The starting design was a helical minibinder of 89 residues, set against a winged helix-turn-helix domain-containing protein from Xanthomonas.

Target sequence: MKLSRQANLIVDHLYNNQHITSWQAEGVYRVRRLASRITELNRAGYDIRKERCEDATGQSYTRYSFTRAQKRRSTPVHPQTPEQPRFLLDRLIDLYRTYCAKELGLGGDDLDTETEDFRRFLQEAK

Starting binder: GAEEIIDEALEIASKEYKDNEELQDLFEALKSIFEESGGDEELEQYIKEARSLINENKDIFEDMDEAEKYLFMLTFIAYKLKKARKKKQ

Backbone model:
Amino acid sequence: MKLSRQANLIVDHLYNNQHITSWQAEGVYRVRRLASRITELNRAGYDIRKERCEDATGQSYTRYSFTRAQKRRSTPVHPQTPEQPRFLLDRLIDLYRTYCAKELGLGGDDLDTETEDFRRFLQEAK
Amino acid sequence: GAEEIIDEALEIASKEYKDNEELQDLFEALKSIFEESGGDEELEQYIKEARSLINENKDIFEDMDEAEKYLFMLTFIAYKLKKARKKKQ
């Protein structure tokens, strides 16, 4: 997959540094929409971790980093060509589980049961 | 209306994932569930729930593009409709 010039700058930064923030992207690379570039990289199959942090004044910010798996490879960890829907569906299942835990307050067996019901629904949809 | 919102979301998601046969099969299955459930009132309720979920969990959804958000919404709503059907027996 062909990346934008700005996305390539972010890739190079992430291989040579521990993380990147929106401030660094804008100030160093003049990339004003870091989240959009990260989405582009995720679609290209790069394995990127996102972390919410607070600065010394208590203001929150987001930082992005390559996982260790990604740092060990010169190419995306995930395939670019049409991937199996399993990868996308696994992400949806994880989001639903997070929703159940956070918003519905489910835990333990109830959380596992609800998550599994959603998983089966996605697998059995024809 | 609610039907128009669902149709638009399906169009966007189907277009984004047009080369993925398994997701296209999923989209057809979701269409069937939406048609089965019928009422605008029921769809409106679950659309509202899905939007609220996304808005209240922006940290989770921040790195998703619009097609991925629609994919989540569609699967969430269809799942809720199917669960509601099972409870009515």

The binder lay against the helices near the target's C-terminus. Its helix 5 supplied much of the contact: F72 rested on target L92 and L95, F76 on target Y96 and Y99, and Y79 among target Y96, D117, F118 and F121. Binder helix 2 covered target F121 and A125, while helices 3 and 4 met the stretch from target L95 to E103.

All structures and outcomes here were computed, not measured. At each step, a script changed the incumbent, meaning the best design so far, and the variant was compared with it. Changed residues always belong to the binder.

## Step 1: F72->L

When F72->L was introduced into the starting design, predicted binding declined. Leucine still touched target L92 and L95 from helix 5, as phenylalanine had, but the binder shifted. The shorter, branched side chain probably filled this hydrophobic space less well. F72 stayed.

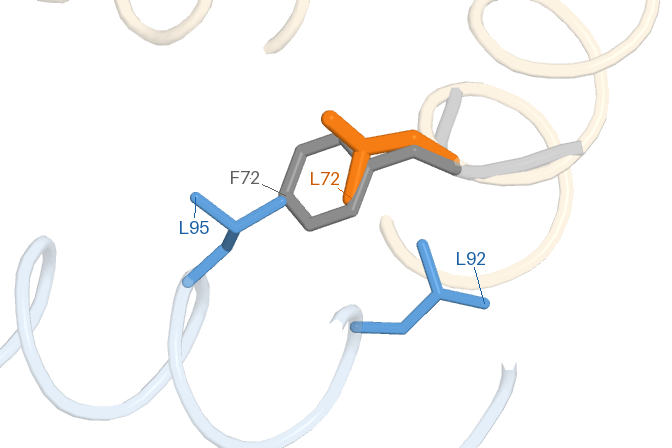
F72->L beside target L92 and L95, with the old binder laid onto the new pose, the old side chain gray, the new one orange and target residues blue. In every panel, a dashed line is a polar contact in that particular model; some don't hold up in repeat predictions, and the text doesn't count them.

## Step 2: Y17->W

Y17->W, in helix 1, had a neutral influence on modelled binding. Either ring lay against target L88. The binder moved and its N57 settled against target K102, but the larger aromatic group brought no net benefit and was not kept.

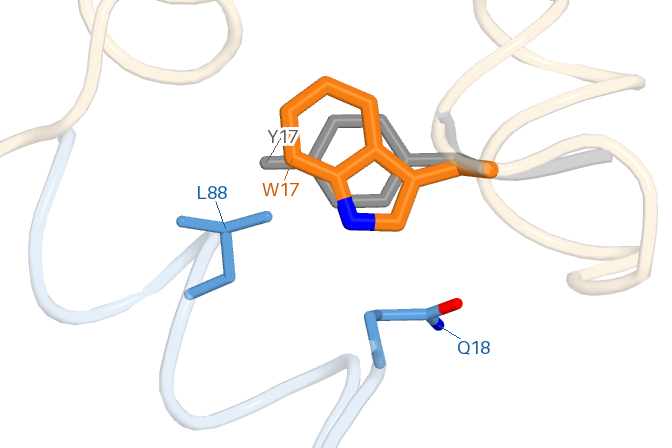
Y17->W with target Q18 and L88, the old binder overlaid on the new pose.

## Step 3: M64->W, A78->F and Y79->M

The predicted affinity with M64->W, A78->F and Y79->M trailed the incumbent's by a wide margin. Loop residue M64 had touched target L95, A78 had faced target F121, and Y79 had joined the target's aromatic cluster while hydrogen bonding to target E114. The variant could not be placed reliably, so its contacts were unknown. Crowding by the new rings and loss of the tyrosine were both plausible causes.

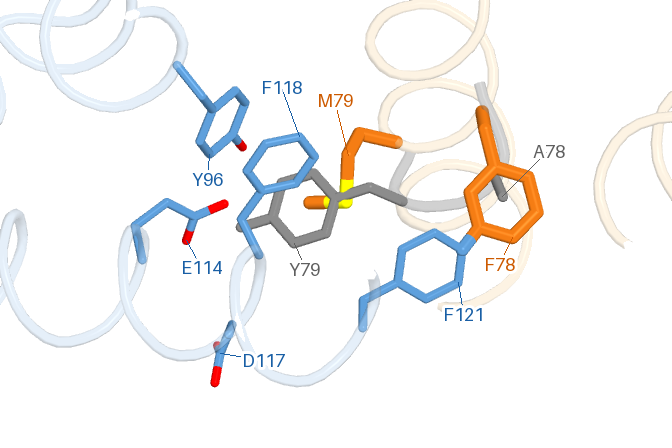
Y79->M and A78->F with target Y96, E114, D117, F118 and F121.

## Step 4: D19->F, L30->M and F72->I

The combination of D19->F, L30->M and F72->I was a loser for predicted binding. Loop position 19 had no steady contact before or after, and position 30 in helix 2 lost its hold on target F121. I72 remained on target L92 and L95, while the binder shifted and its D25 met target K126. Poorer packing at 30 or 72 may have been responsible, but the effects were not separated.

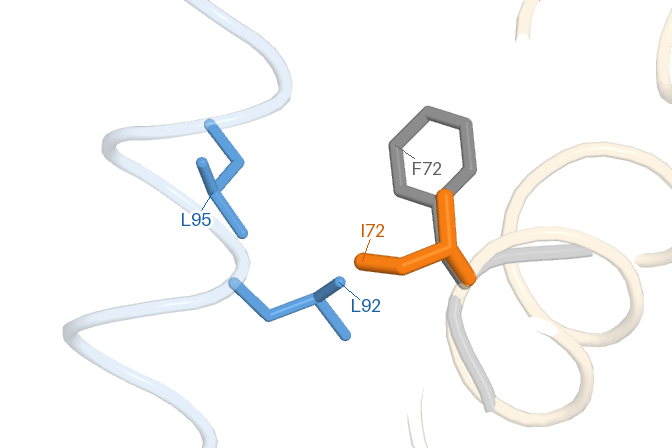
F72->I with target L92 and L95, the old binder overlaid on the new pose.

## Step 5: F72->M

With F72->M in the incumbent, computed binding held steady. The binder resettled, and methionine kept the contact with target L92 while exchanging target L95 for Y96. An aromatic ring was apparently dispensable here, perhaps because a long, flexible chain could reach surface that leucine could not. The incumbent retained F72.

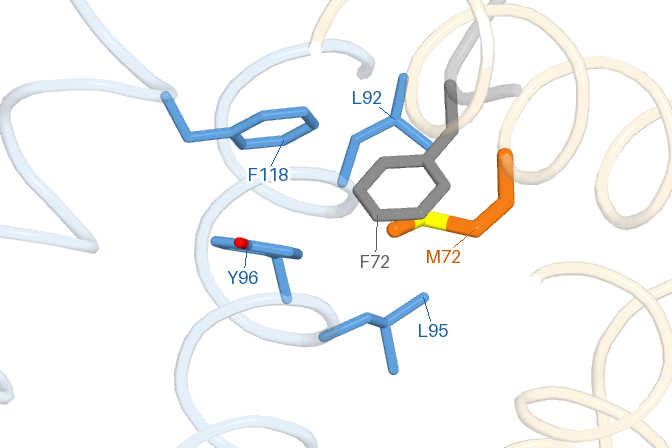
F72->M among target L92, L95, Y96 and F118.

## Step 6: Y79->L

Y79->L, in helix 5, disfavored binding in the prediction. Leucine still met target Y96, F118 and F121, but the contact with target D117 and the hydrogen bond to target E114 disappeared, and the binder moved. Hydrophobic character alone seemed insufficient, although this step could not distinguish loss of the ring from loss of the hydroxyl.

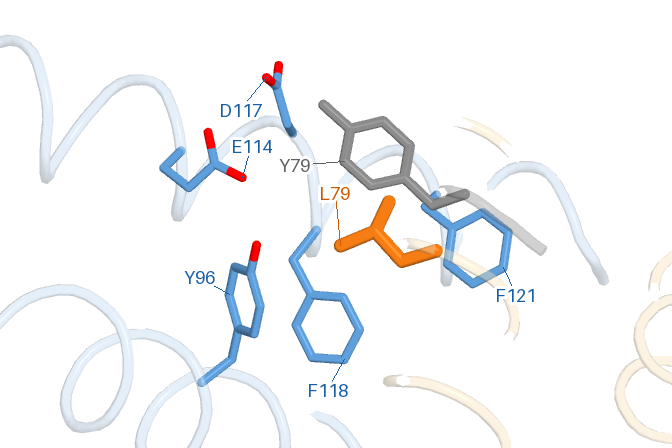
Y79->L with target Y96, E114, D117, F118 and F121.

## Step 7: E56->D

The affinity expected from E56->D roughly equalled the incumbent's. In helix 3, E56 had held its negative charge near target E103, whereas the shorter aspartate only grazed target K102 and E103. Any relief from repulsion was apparently too small to matter, and E56 stayed.

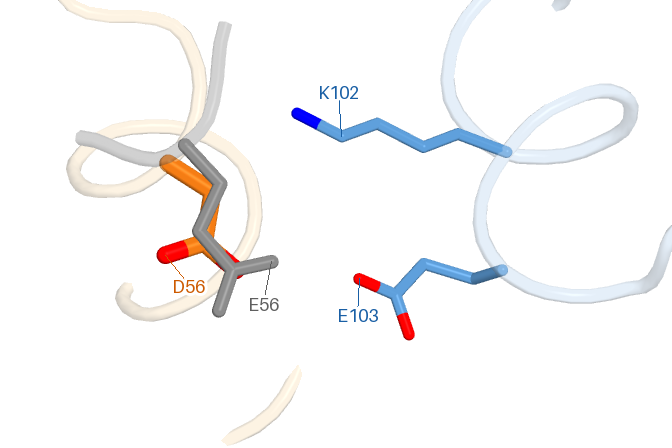
E56->D near target K102 and E103.

## Step 8: Y79->E

Y79->E came out a loser for modelled binding. Glutamate touched target F118 and F121 but gave up target Y96 and D117, and it put a like charge beside target E114 where there had been a hydrogen bond. Binder L30 also came away from target F121. A carboxylate probably suited this aromatic, acid-edged site poorly.

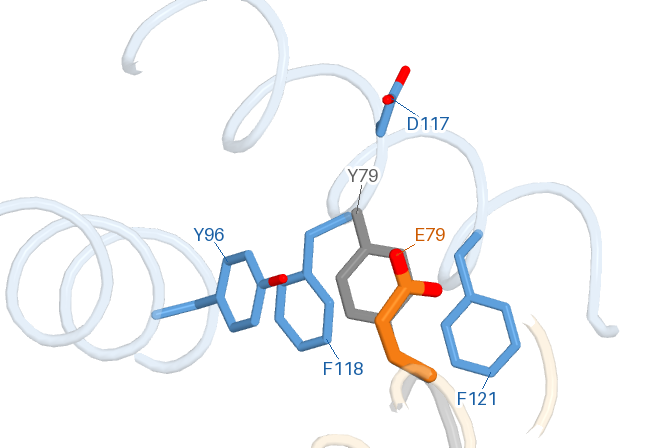
Y79->E with target Y96, D117, F118 and F121, the old binder overlaid on the new pose.

## Step 9: L26->A, D59->Q and F76->L

When L26->A, D59->Q and F76->L were introduced, predicted binding fell sharply. L26 in helix 2 had brushed target L89, L122 and A125, D59 in helix 4 had formed a salt bridge with target K102, and F76 had lain against target Y96 and Y99. No dependable bound arrangement emerged. The variant had shed both hydrophobic bulk and a charge, so no single change could be blamed.

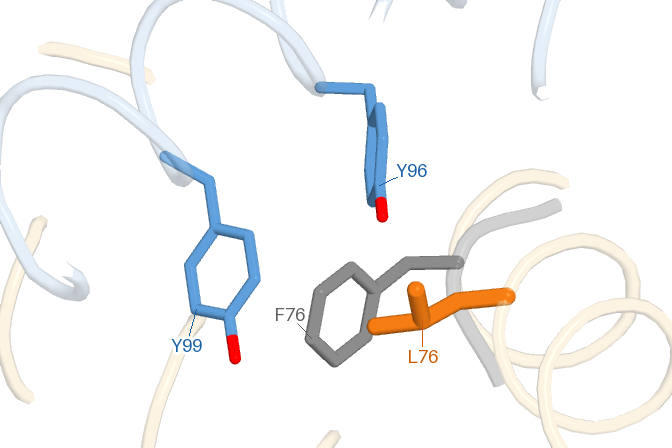
F76->L with target Y96 and Y99.

## Step 10: N20->D, F72->M and A84->L

Together, N20->D, F72->M and A84->L were neutral for computed binding. Loop position 20 lost a faint contact with target P85, and position 84 in helix 5 made no lasting contact in either form. M72 again lay on target L92 and Y96, consistent with step 5. None of these changes was carried forward.

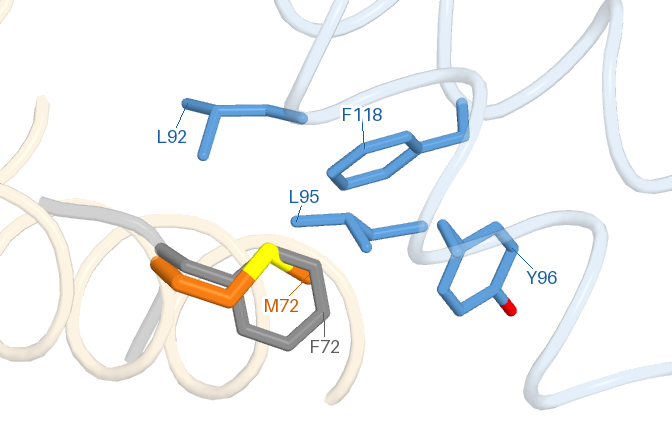
F72->M with target L92, L95, Y96 and F118, the old binder overlaid on the new pose.

## Step 11: I60->L

The predicted affinity with I60->L was level with the incumbent's. Although the binder shifted, leucine in helix 4 covered target L95 and T98 just as isoleucine had. The site seemed indifferent to where the side chain branched, and I60 remained.

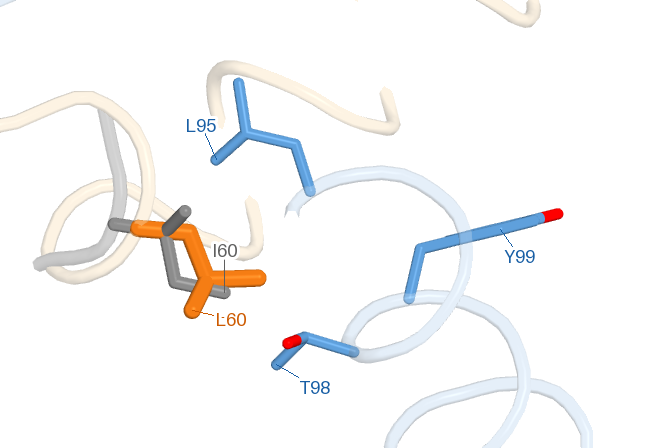
I60->L with target L95, T98 and Y99, the old binder overlaid on the new pose.

## Step 12: E22->F

E22->F counted as neutral for modelled binding. E22 in helix 2 had only skimmed target P85, while phenylalanine lay against target L89. The binder repositioned, and its K80 gained a hydrogen bond to target Y99. The contacts did not explain why these additions brought no benefit, and the change was dropped.

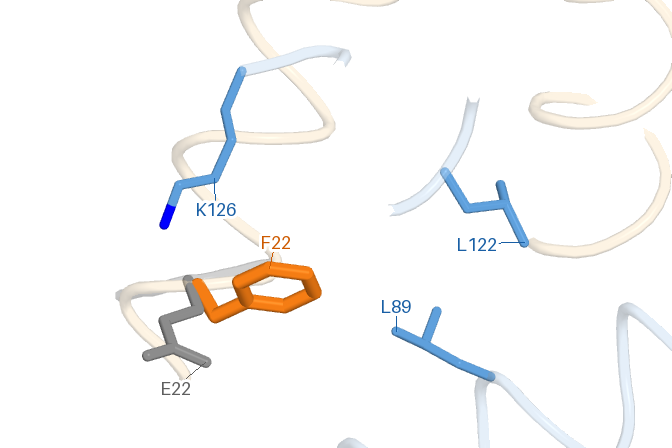
E22->F with target L89, L122 and K126, the old binder overlaid on the new pose.

## Step 13: A29->V, L53->R and M64->P

Once A29->V, L53->R and M64->P were introduced, expected binding declined steeply. A29 in helix 2 had sat against target A125, L53 in helix 3 against target Y99, and M64 against target L95. The variant's placement was too uncertain to assign new contacts. Extra bulk at 29, charge at 53 or a proline constraining the loop could each have contributed.

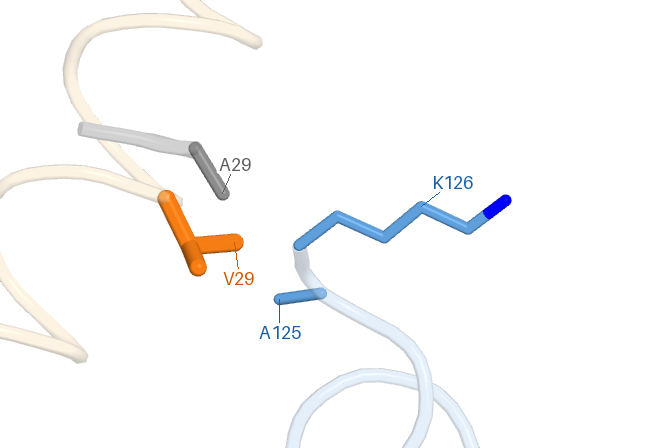
A29->V with target A125 and K126, the variant laid onto the earlier design's pose.

## Step 14: L23->N, L26->K and F61->L

L23->N, L26->K and F61->L jointly disfavored predicted binding. In helix 2, L23 had rested on target P85 and L26 had lightly touched target L89, L122 and A125. F61 in helix 4 had met target L95. No trustworthy placement was found afterward. Polar groups facing hydrophobic surface may have been costly, as may the smaller residue at 61.

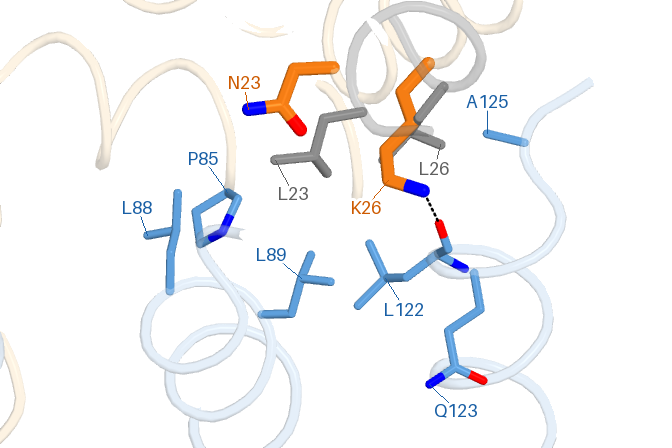
L26->K and L23->N with target P85, L88, L89, L122, Q123 and A125.

## Step 15: E22->T

The computed affinity with E22->T about matched the incumbent's. Threonine exchanged a glancing contact with target P85 for packing against target K126. Taken with step 12, this suggested that position 22 tolerated very different side chains. The starting design remained the incumbent.

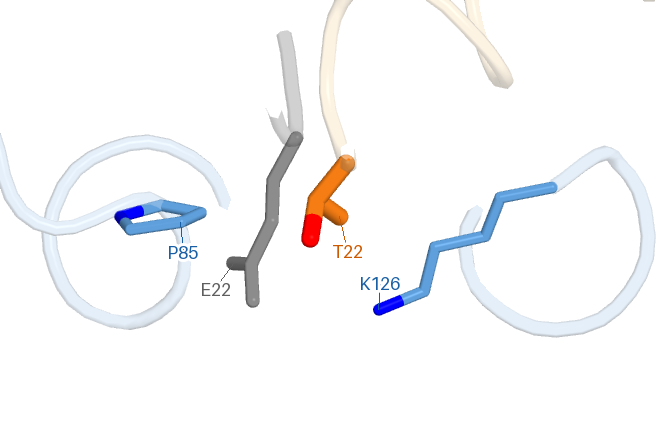
E22->T with target P85 and K126.

## Step 16: L53->F

L53->F was a winner for predicted binding. Leucine in helix 3 had packed only against target Y99, whereas phenylalanine spread across target T98, Y99 and E103. Elsewhere, binder M64 reached target R91, and binder K80 both leaned on target Y99 and hydrogen bonded to it, although binder I60 left target L95 and T98. The broad ring probably covered this face of the target helix more fully. This variant became the incumbent.

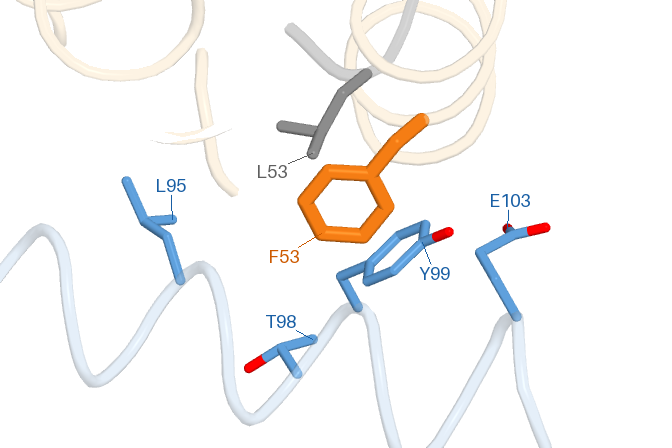
L53->F with target L95, T98, Y99 and E103.

## Step 17: Y79->F

When Y79->F was introduced into the new incumbent, modelled binding held steady. The binder shifted and the hydrogen bond to target E114 was lost, but the ring kept its contacts with target Y96, D117, F118 and F121. Set beside the leucine and glutamate results, this implied that the ring mattered more than the hydroxyl. Y79 was retained.

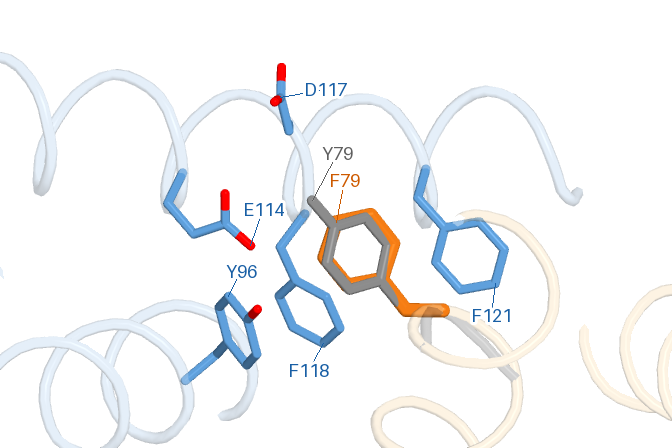
Y79->F with target Y96, E114, D117, F118 and F121, the old binder overlaid on the new pose.

## Step 18: A29->G, L71->M and K80->R

A29->G, L71->M and K80->R together favored binding in the prediction. Glycine loosened position 29's contact with target A125, and binder L26 now packed there. In helix 5, M71 covered target L88 and L92 as leucine had, while R80 kept the hydrogen bond to target Y99 without lysine's packing. Binder F72 lost contact with target L92.

Removing the methyl group at 29 may have let helix 2 fit better, but the contacts gave no clear explanation and no change was tested alone. All three joined F53 in the incumbent.

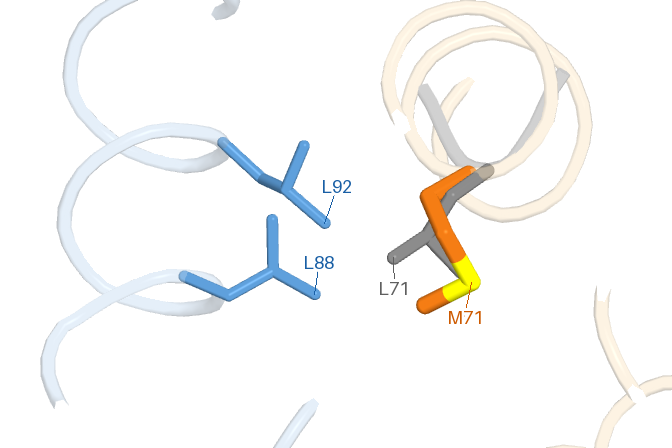
L71->M with target L88 and L92.

## Step 19: E62->D

The affinity predicted for E62->D was about equal to the incumbent's. Neither acid made steady contact with the target from helix 4, which probably explained the indifference. Binder E68 picked up a contact with target L88, but the change was not kept.

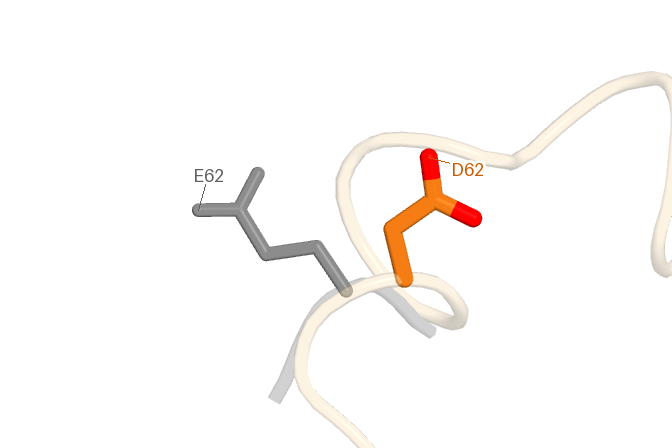
E62->D, the old binder overlaid on the new pose, with no target residue near enough to draw.

## The final design

The best design overall came from step 18 and carried A29->G, L53->F, L71->M and K80->R. Its predicted binding was far better than the starting design's, and its interface was modelled with confidence.

Final binder: GAEEIIDEALEIASKEYKDNEELQDLFEGLKSIFEESGGDEELEQYIKEARSFINENKDIFEDMDEAEKYMFMLTFIAYRLKKARKKKQ

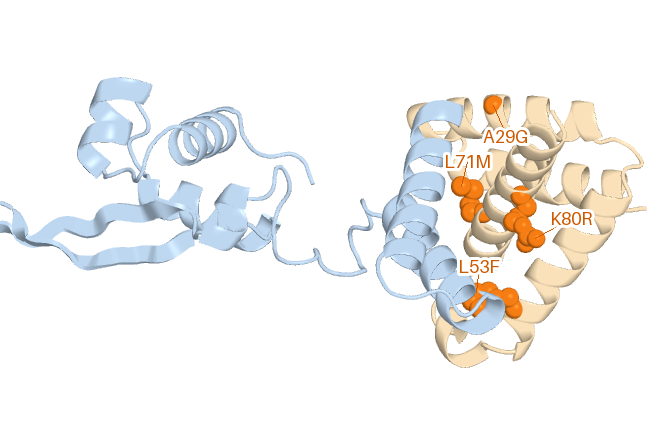
The whole final complex, with the target pale blue, the binder pale orange and side chains that differ from the start as orange spheres.

## What the target wanted

The predictions favored broad hydrophobic coverage of the target's C-terminal helices. Binder position 79 did best with an aromatic ring, tyrosine or phenylalanine, against target Y96, F118 and F121. Position 53 preferred phenylalanine to leucine over target T98, Y99 and E103, the only gain traced to a single change. Position 72 accepted phenylalanine or methionine. G29, M71 and R80 were favored as a set.

Binder L23, L26, L30, F61, M64 and F76 supplied further hydrophobic contact. Variants that altered them fared worse, though always with other changes present. Around this core, binder E22, E68 and K83 formed salt bridges with target K126, R91 and E114, respectively, but their individual worth was not established. The substitutions tried at binder positions 17, 22, 56, 60 and 62 made little difference.

The predictions argued against shorter, branched side chains at 72 and 79, and against a negative charge at 79 beside target E114. Less specifically, they warned against reshaping several hydrophobic contact residues at once.